Q: The target is the retrotransposon gag domain-containing protein of Smittium simulii, or possibly one domain of it: MNTEHLGDGTDIDKPEIWIKKFEKLAGMNKWSDQETSDVFEFLMSGRAGEWYSNKAKMVEWTSIKKEFLAQFSA

The starting binder is an antibody Fv: VH: EVQLQQSGPELEKPGASVKISCKASGYDFTSRVMNWVKQSNGKSLEWIGNIFVSVNIESYNQKFKGRATLTVDKSSSTAYMQLKSLTSEDSAVYYCARFRRRSRGMDYWGQGTTLTVSS VL: DIQMTQSPASLSASVGETVTITCRASKNIGLLLAWYQQKQGKSPQLLVYNADDLAEGVPSRFSGSGSGTQFSLKINSLQPEDFGSYYCQHGFNRLVTFGGGTKLEIK

This is the structural model for those sequences.
């Protein structure tokens, strides 16, 4: 699995681009919604990690994606 | 039923290396994160690192970087922890433990592998 | 790195008492806190994850609470099988650190 194109953690400077790259990786690997959410959670670090630590109970990818973009898109 | 079965006890000399195995069964090994934890004197728990198997991303406790190496064999559903340049301080019980989904708590643990490092 | 300060280090209590163990993080870790029980000679067992969610099969007399930097594990109506060691653990920022542990002894 090659995740190097996503950076060394969550980069929130360009959140829409990051999400597009992440979802492309998920599609290439045919991850289920659950797997996509699990990998996303694992990658969360820095400011995105702090945000996600208070959202750890969210389970559905579409909800997680929506909240991430709402938080970090400017 | 989820099980994590670790390799047996190890006796080593200072300066040697050891490789401990953890064979997983009862779940999709590749979809989860495997952790390694050291327990000294039956008390202190120290996280060594983890590996997200399907994406092959490793994270390490800075204390163990350069000495510990985490690998997996997906075909045998087995995780490995190699520790090199052993000292007597490495004498401990070593566990593999899986993250619970949607949590960073460890819901299943191996039985532990005792490492003794002595002259 | 995030330090985890767990207290007390040891605790004696009688069957039927309620006890509380605390864990303090040096930085805000949100809800990413777990609690474990370890009986002598056994592997740790998950009690609580995400600060206040009970793991499957854990009796309801156990409860976790807290967020941010202050967390507690409460054991109501202590039973003989509850003796052993207890650990908190954070999983914030792709790192994991355990608290120093609490040894619970039944009088």
């Amino acid at each position: 699995m090659n995740t190097e194109h996503l950076g060394d953690g969550t980069d929130i400077d360009k959140p829409e681009i990051w999400i597009k790259k992440f979802e492309k990786l998920a599609g290439m690997n045919k991850w289920s919604d659950q797997e996509t959410s699990d990998v996303f959670e694992f990658l969360m670090s820095g400011r995105a990690g702090e945000w996600y630590s208070n959202k750890a109970k969210m389970v559905e990818w579409t909800s997680i994606k929506k909240e991430f973009l709402a938080q970090f898109s400017a | 039923e989820v099980q994590l079965q670790q390799s047996g006890p190890e006796l080593e000399k200072p300066g040697a290396s050891v490789k401990i195995s953890c064979k997983a069964s009862g779940y999709d090994f590749t979809s989860r994160v495997m952790n390694w934890v050291k327990q000294s004197n039956g008390k202190s728990l120290e996280w060594i690192g983890n590996i997200f198997v399907s994406v092959n991303i490793e994270s390490y406790n800075q204390k163990f970087k350069g000495r510990a190496t985490l690998t997996v064999d997906k075909s045998s559903s087995t995780a490995y922890m190699q520790l090199k340049s052993l000292t007597s301080e490495d004498s401990a019980v070593y566990y593999c433990a899986r993250f619970r989904r949607r949590s960073r708590g460890m819901d299943y643990w191996g039985q532990g592998t005792t490492l003794t490092v002595s002259s | 790195d995030i330090q985890m300060t767990q207290s007390p280090a040891s605790l004696s209590a009688s069957v039927g008492e309620t006890v509380t163990i605390t864990c303090r993080a040096s930085k805000n870790i949100g809800l990413l806190l777990a609690w474990y029980q370890q009986k002598q000679g056994k592997s740790p067992q998950l009690l609580v994850y995400n600060a206040d969610d009970l793991a499957e099969g854990v009796p309801s007399r156990f409860s976790g609470s807290g967020s941010g930097t202050q967390f507690s594990l409460k054991i109501n109506s202590l039973q003989p099988e509850d003796f052993g060691s207890y650990y908190c653990q954070h999983g914030f920022n792709r790192l994991v650190t355990f608290g120093g542990g609490t040894k619970l002894e039944i009088k």

Where do they meet?

A: On a mostly helical surface. The heavy chain covers a hydrophobic patch at target W31, V39 and F42, and reaches acidic D38 and E41 with arginines. The light chain lies along target S45 to K57. Every structure and binding effect here is computed, not measured. Binder residues carry H: or L: for heavy or light chain, target residues have no prefix, and numbering is sequential along each chain.

Q: H:R102, in CDR-H3, hydrogen-bonds to S37, Y52 and the M58 backbone, and rests against V59. How would a binder carrying H:R102E fare?

A: Likely worse than the start, which remains our working design. The glutamate trades those contacts for a hydrogen bond to Q34, and L:N93 loses its bond to G46. A negative charge probably sits poorly beside D38 and E41.

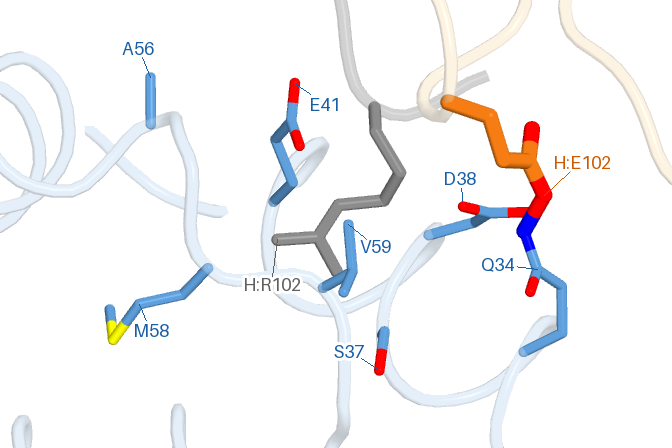
H:R102E near Q34, S37, D38 and E41, with the old side chain gray, the new one orange and target residues blue. Throughout, dashed lines are the polar contacts of just the one model drawn; only those that persist from model to model count as bonds in the text.

Q: Does H:R102K, replacing the same hydrogen-bonding arginine, make the association less stable?

A: No, predicted stability is about the same. Lysine only grazes its neighbors, including E41, Y52 and V59, which suggests the arginine's hydrogen bonds bring little net benefit. The working design keeps arginine.

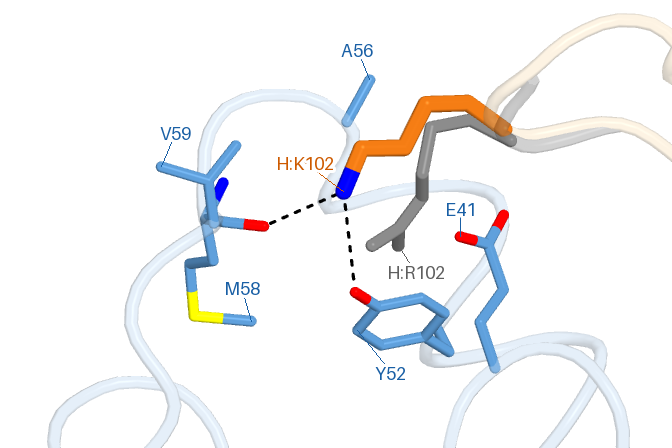
H:R102K near E41, Y52 and V59, with the old binder laid onto the new pose.

Q: L:G30, in CDR-L1, just brushes S53 and N54. Can I order L:G30E without worrying about losing binding?

A: No, predicted binding drops sharply. The variant has no reliable placement on the target, so its contacts cannot explain why. Perhaps the loop needs glycine's small size or backbone freedom.

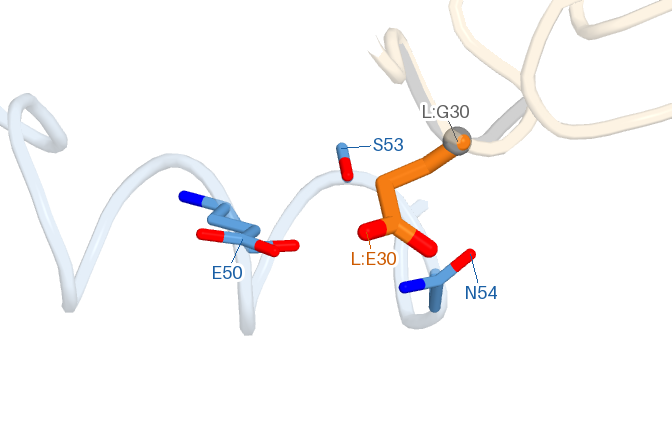
L:G30E near E50, S53 and N54, with the variant laid onto the earlier design's pose.

Q: H:S31, in CDR-H1, lightly touches E35, while L:R94, in CDR-L3, lies against F42 and L43. How would H:S31R/L:R94F compare with the working design?

A: Likely worse. H:R31 forms a salt bridge with E35 and H:R101 gains a hydrogen bond to Q34, but L:F94 holds only F42. Losing L43 may outweigh the gains, though neither substitution is isolated.

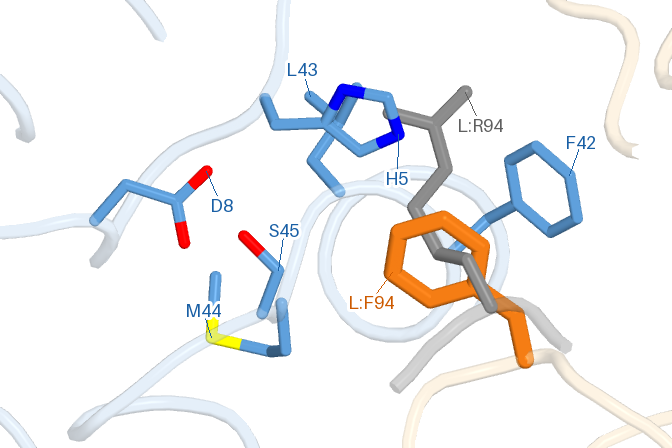
L:R94F with F42, L43, M44 and S45.

Q: L:N93, in CDR-L3, sits against S45 and hydrogen-bonds to the G46 backbone. Does L:N93Q destabilize the complex?

A: No, modelled stability barely changes. Glutamine keeps both contacts and adds packing against G46, while L:F92 loses G49. Either amide seems able to serve, and asparagine stays.

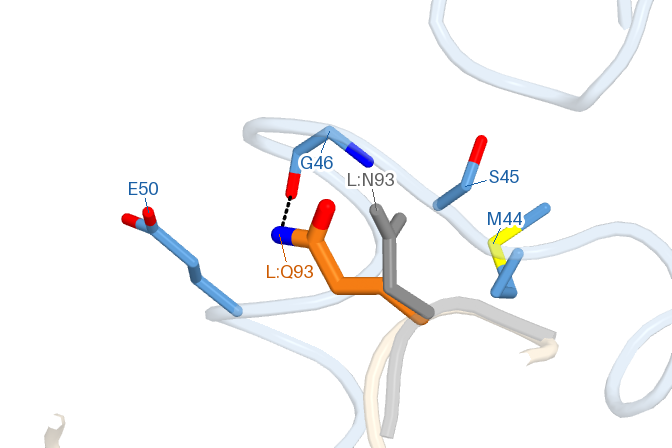
L:N93Q with M44, S45, G46 and E50.

Q: Can I order H:R102M without losing binding, given the arginine's bonds to S37, Y52 and M58?

A: Yes, binding is predicted to hold steady, though the variant is not carried forward. Methionine lies along S37, D38, E41 and V59, and its backbone hydrogen-bonds to D38. This position apparently needs no positive charge.

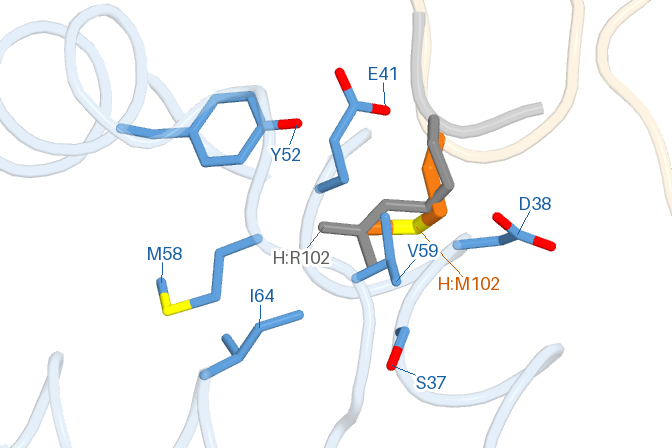
H:R102M with S37, D38, E41 and V59.

Q: How would L:G30T/L:R94I fare, replacing both the glycine beside S53 and N54 and the arginine on F42 and L43?

A: Likely far worse than the working design, with a pose too uncertain to yield contacts. The result resembles L:G30E, making loss of the glycine a suspect, but the isoleucine could also contribute.

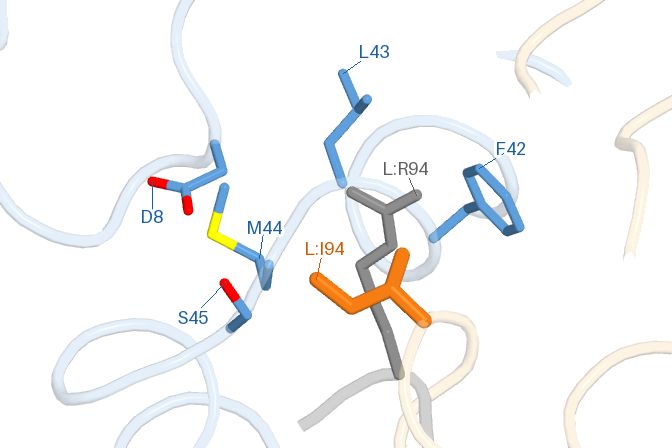
L:R94I with D8, F42 and L43.

Q: H:V55, in CDR-H2, touches W31 and V39. Does H:V55M make the association less stable?

A: No, computed stability is about the same, so valine stays. Methionine keeps W31 but not V39, and H:F52 loses D38. This part of the patch seems to tolerate different hydrophobic shapes.

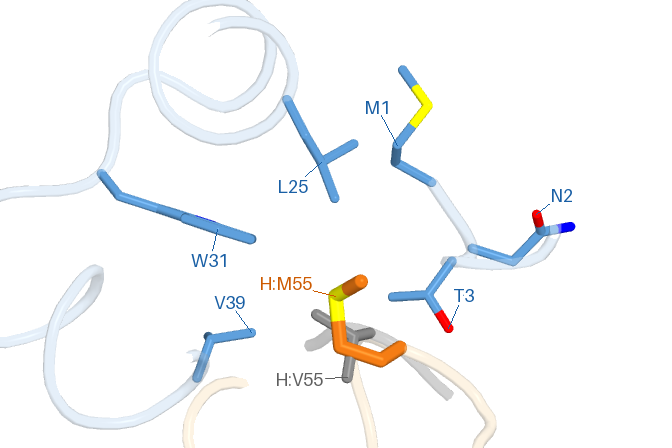
H:V55M with T3, L25, W31 and V39.

Q: L:A51, in CDR-L2, makes no lasting contact with the target. Is L:A51V safe to order?

A: Yes, binding is expected to hold steady. Valine does not engage the target either, which probably explains the indifference. The working design is unchanged.

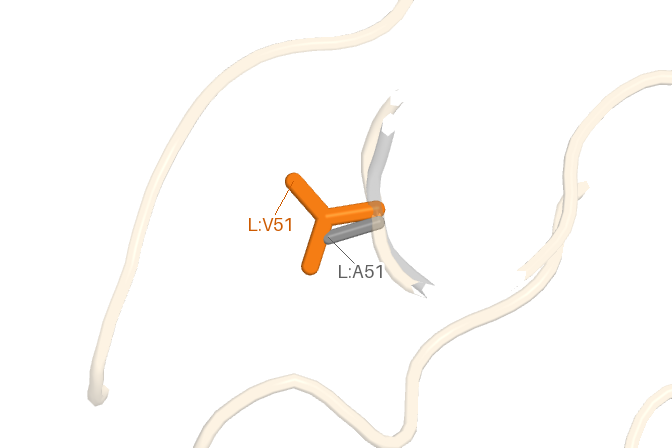
L:A51V, with no target residue close enough to be drawn.

Q: H:F52, in CDR-H2, presses against D38, V39 and F42, and L:D53, in CDR-L2, forms a salt bridge with K57. How would H:F52W/L:D53G fare?

A: Likely worse than the working design. Tryptophan touches the same three residues, while glycine gives up the salt bridge. That loss is the visible explanation, but a cost from the bulkier ring cannot be excluded.

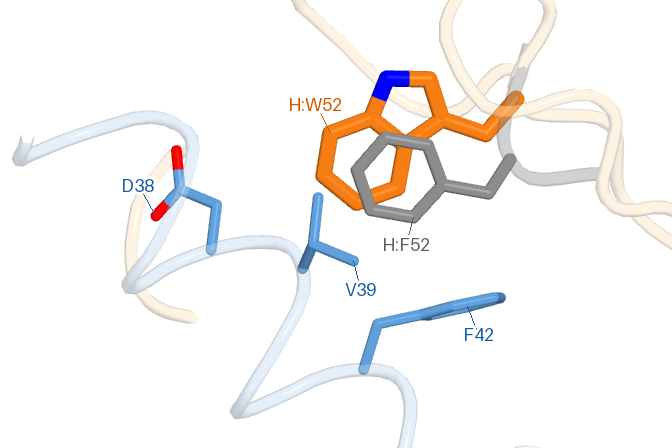
H:F52W with D38, V39 and F42.

Q: L:L31, in CDR-L1, shares a backbone-to-backbone hydrogen bond with S53. Does L:L31H weaken the association?

A: No, predicted stability is similar, and leucine is retained. Histidine only skims S53 and N54, so the contacts do not explain why losing the bond is tolerated.

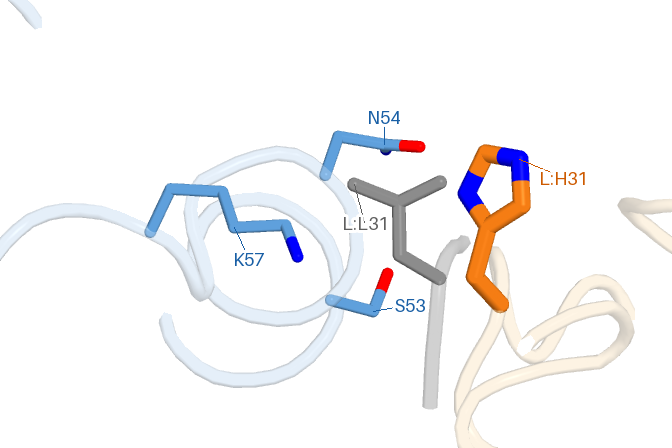
L:L31H with S53, N54 and K57.

Q: H:F52 covers D38, V39 and F42, and H:V55 covers W31 and V39. Can I order H:F52H/H:V55I without losing binding?

A: Yes, binding is predicted to improve, and this becomes the working design. H:H52 keeps V39 and F42, H:I55 keeps W31, and H:R102 now reaches Q34. The contacts offer no clear explanation. A smaller, more polar ring may suit the border between acidic and hydrophobic surfaces, but the credit belongs to the pair.

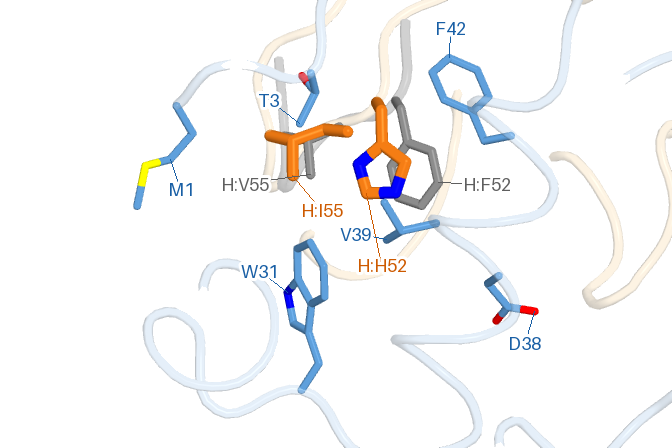
H:F52H/H:V55I with W31, D38, V39 and F42.

Q: In this design, H:S31 rests against E35. Does H:S31G make the complex less stable?

A: No, modelled stability is about the same. Glycine loses the contact, suggesting that touching E35 matters little. Serine stays.

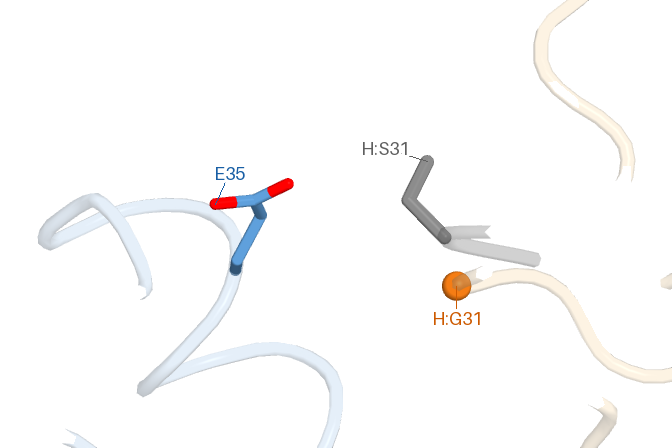
H:S31G with E35.

Q: H:F99, in CDR-H3, has no consistent contact with the target. Were the binder to carry H:F99R, how would it fare?

A: Likely better, and the substitution joins the working design. Arginine forms salt bridges with D38 and E41, hydrogen-bonds to the D38 backbone and lies against F42. The L:N50 backbone also gains a bond to K57. A long, positively charged side chain plausibly serves both the acidic pair and the neighboring ring.

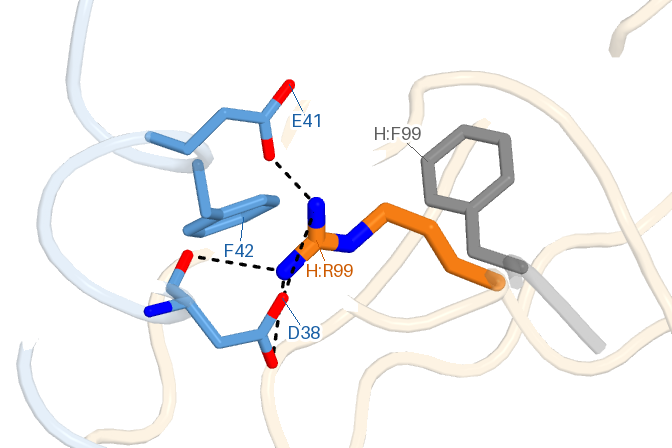
H:F99R with D38, E41 and F42.

Q: L:G30 grazes S53 and N54, and L:F92, in CDR-L3, lies over E50 and S53. Can I order L:G30N/L:F92E without worry?

A: No, predicted binding falls steeply. L:N30 merely brushes E50, and L:E92 loses its hold on the target. H:R99 and H:R102 lose their bonds to D38, although contacts with V39 and M44 appear elsewhere. Replacing the glycine, putting an acid near E50, or both could be responsible.

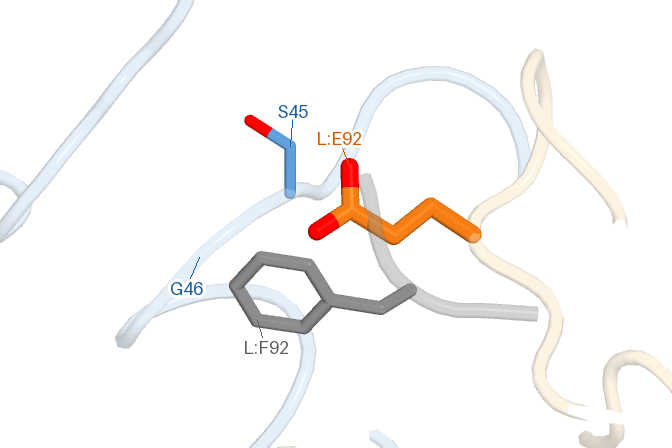
L:F92E near S45 and G46, with the old binder laid onto the new pose.

Q: H:R102 now hydrogen-bonds to S37 and the V59 backbone, leans on V59, and bonds to D38 through its own backbone. How would H:R102N compare with the working design?

A: Likely better, so it is carried forward. Asparagine keeps the S37 and D38 bonds and the V59 packing, and adds a hydrogen bond to E41, while L:N50 loses its bond to K57. A neutral amide can donate to E41 without the repulsion glutamate would face. It may also ease crowding of positive charge now that H:R99 is present.

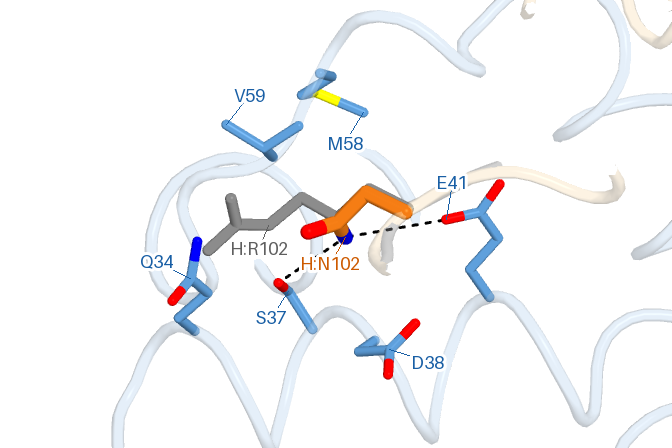
H:R102N with S37, D38, E41 and V59.

Q: Which design comes out best overall?

A: The one carrying H:F52H/H:V55I/H:F99R/H:R102N. It is predicted to bind far better than the start, with moderate confidence in the modelled interface. Its sequence is: VH: EVQLQQSGPELEKPGASVKISCKASGYDFTSRVMNWVKQSNGKSLEWIGNIHVSINIESYNQKFKGRATLTVDKSSSTAYMQLKSLTSEDSAVYYCARRRRNSRGMDYWGQGTTLTVSS VL: DIQMTQSPASLSASVGETVTITCRASKNIGLLLAWYQQKQGKSPQLLVYNADDLAEGVPSRFSGSGSGTQFSLKINSLQPEDFGSYYCQHGFNRLVTFGGGTKLEIK

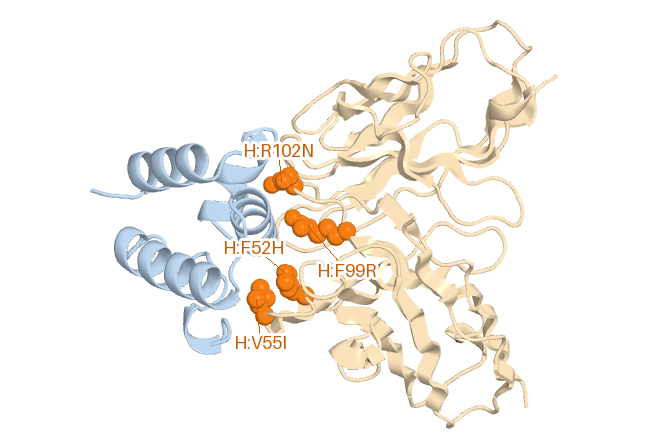
The whole final complex, with the target pale blue, the binder pale orange and side chains that differ from the start as orange spheres.

Q: What does this target want from a binder?

A: The predictions favor a CDR-H3 that meets D38 and E41 with well-placed partners: arginine at H:99 and a neutral hydrogen-bonding amide at H:102. Placement seems to count for more than total positive charge, since lysine and methionine at H:102 both match arginine.

They also favor covering the hydrophobic patch. H:V33, H:H52, H:I57, H:R99 and L:R94 surround F42, while H:I55 sits on W31, with H:H52 and H:I55 supported only as a pair. On the light chain, the favored design keeps glycine at L:30, an aromatic ring at L:92 over E50 and S53, an amide at L:93 for the G46 backbone, and aspartates at L:52 and L:53 facing K57.

The predictions argue against glutamate at H:102 and, above all, against replacing L:G30, since every variant that does so fares far worse. Substitutions at L:D53, L:F92 and L:R94 also look risky, though that evidence comes only from paired changes.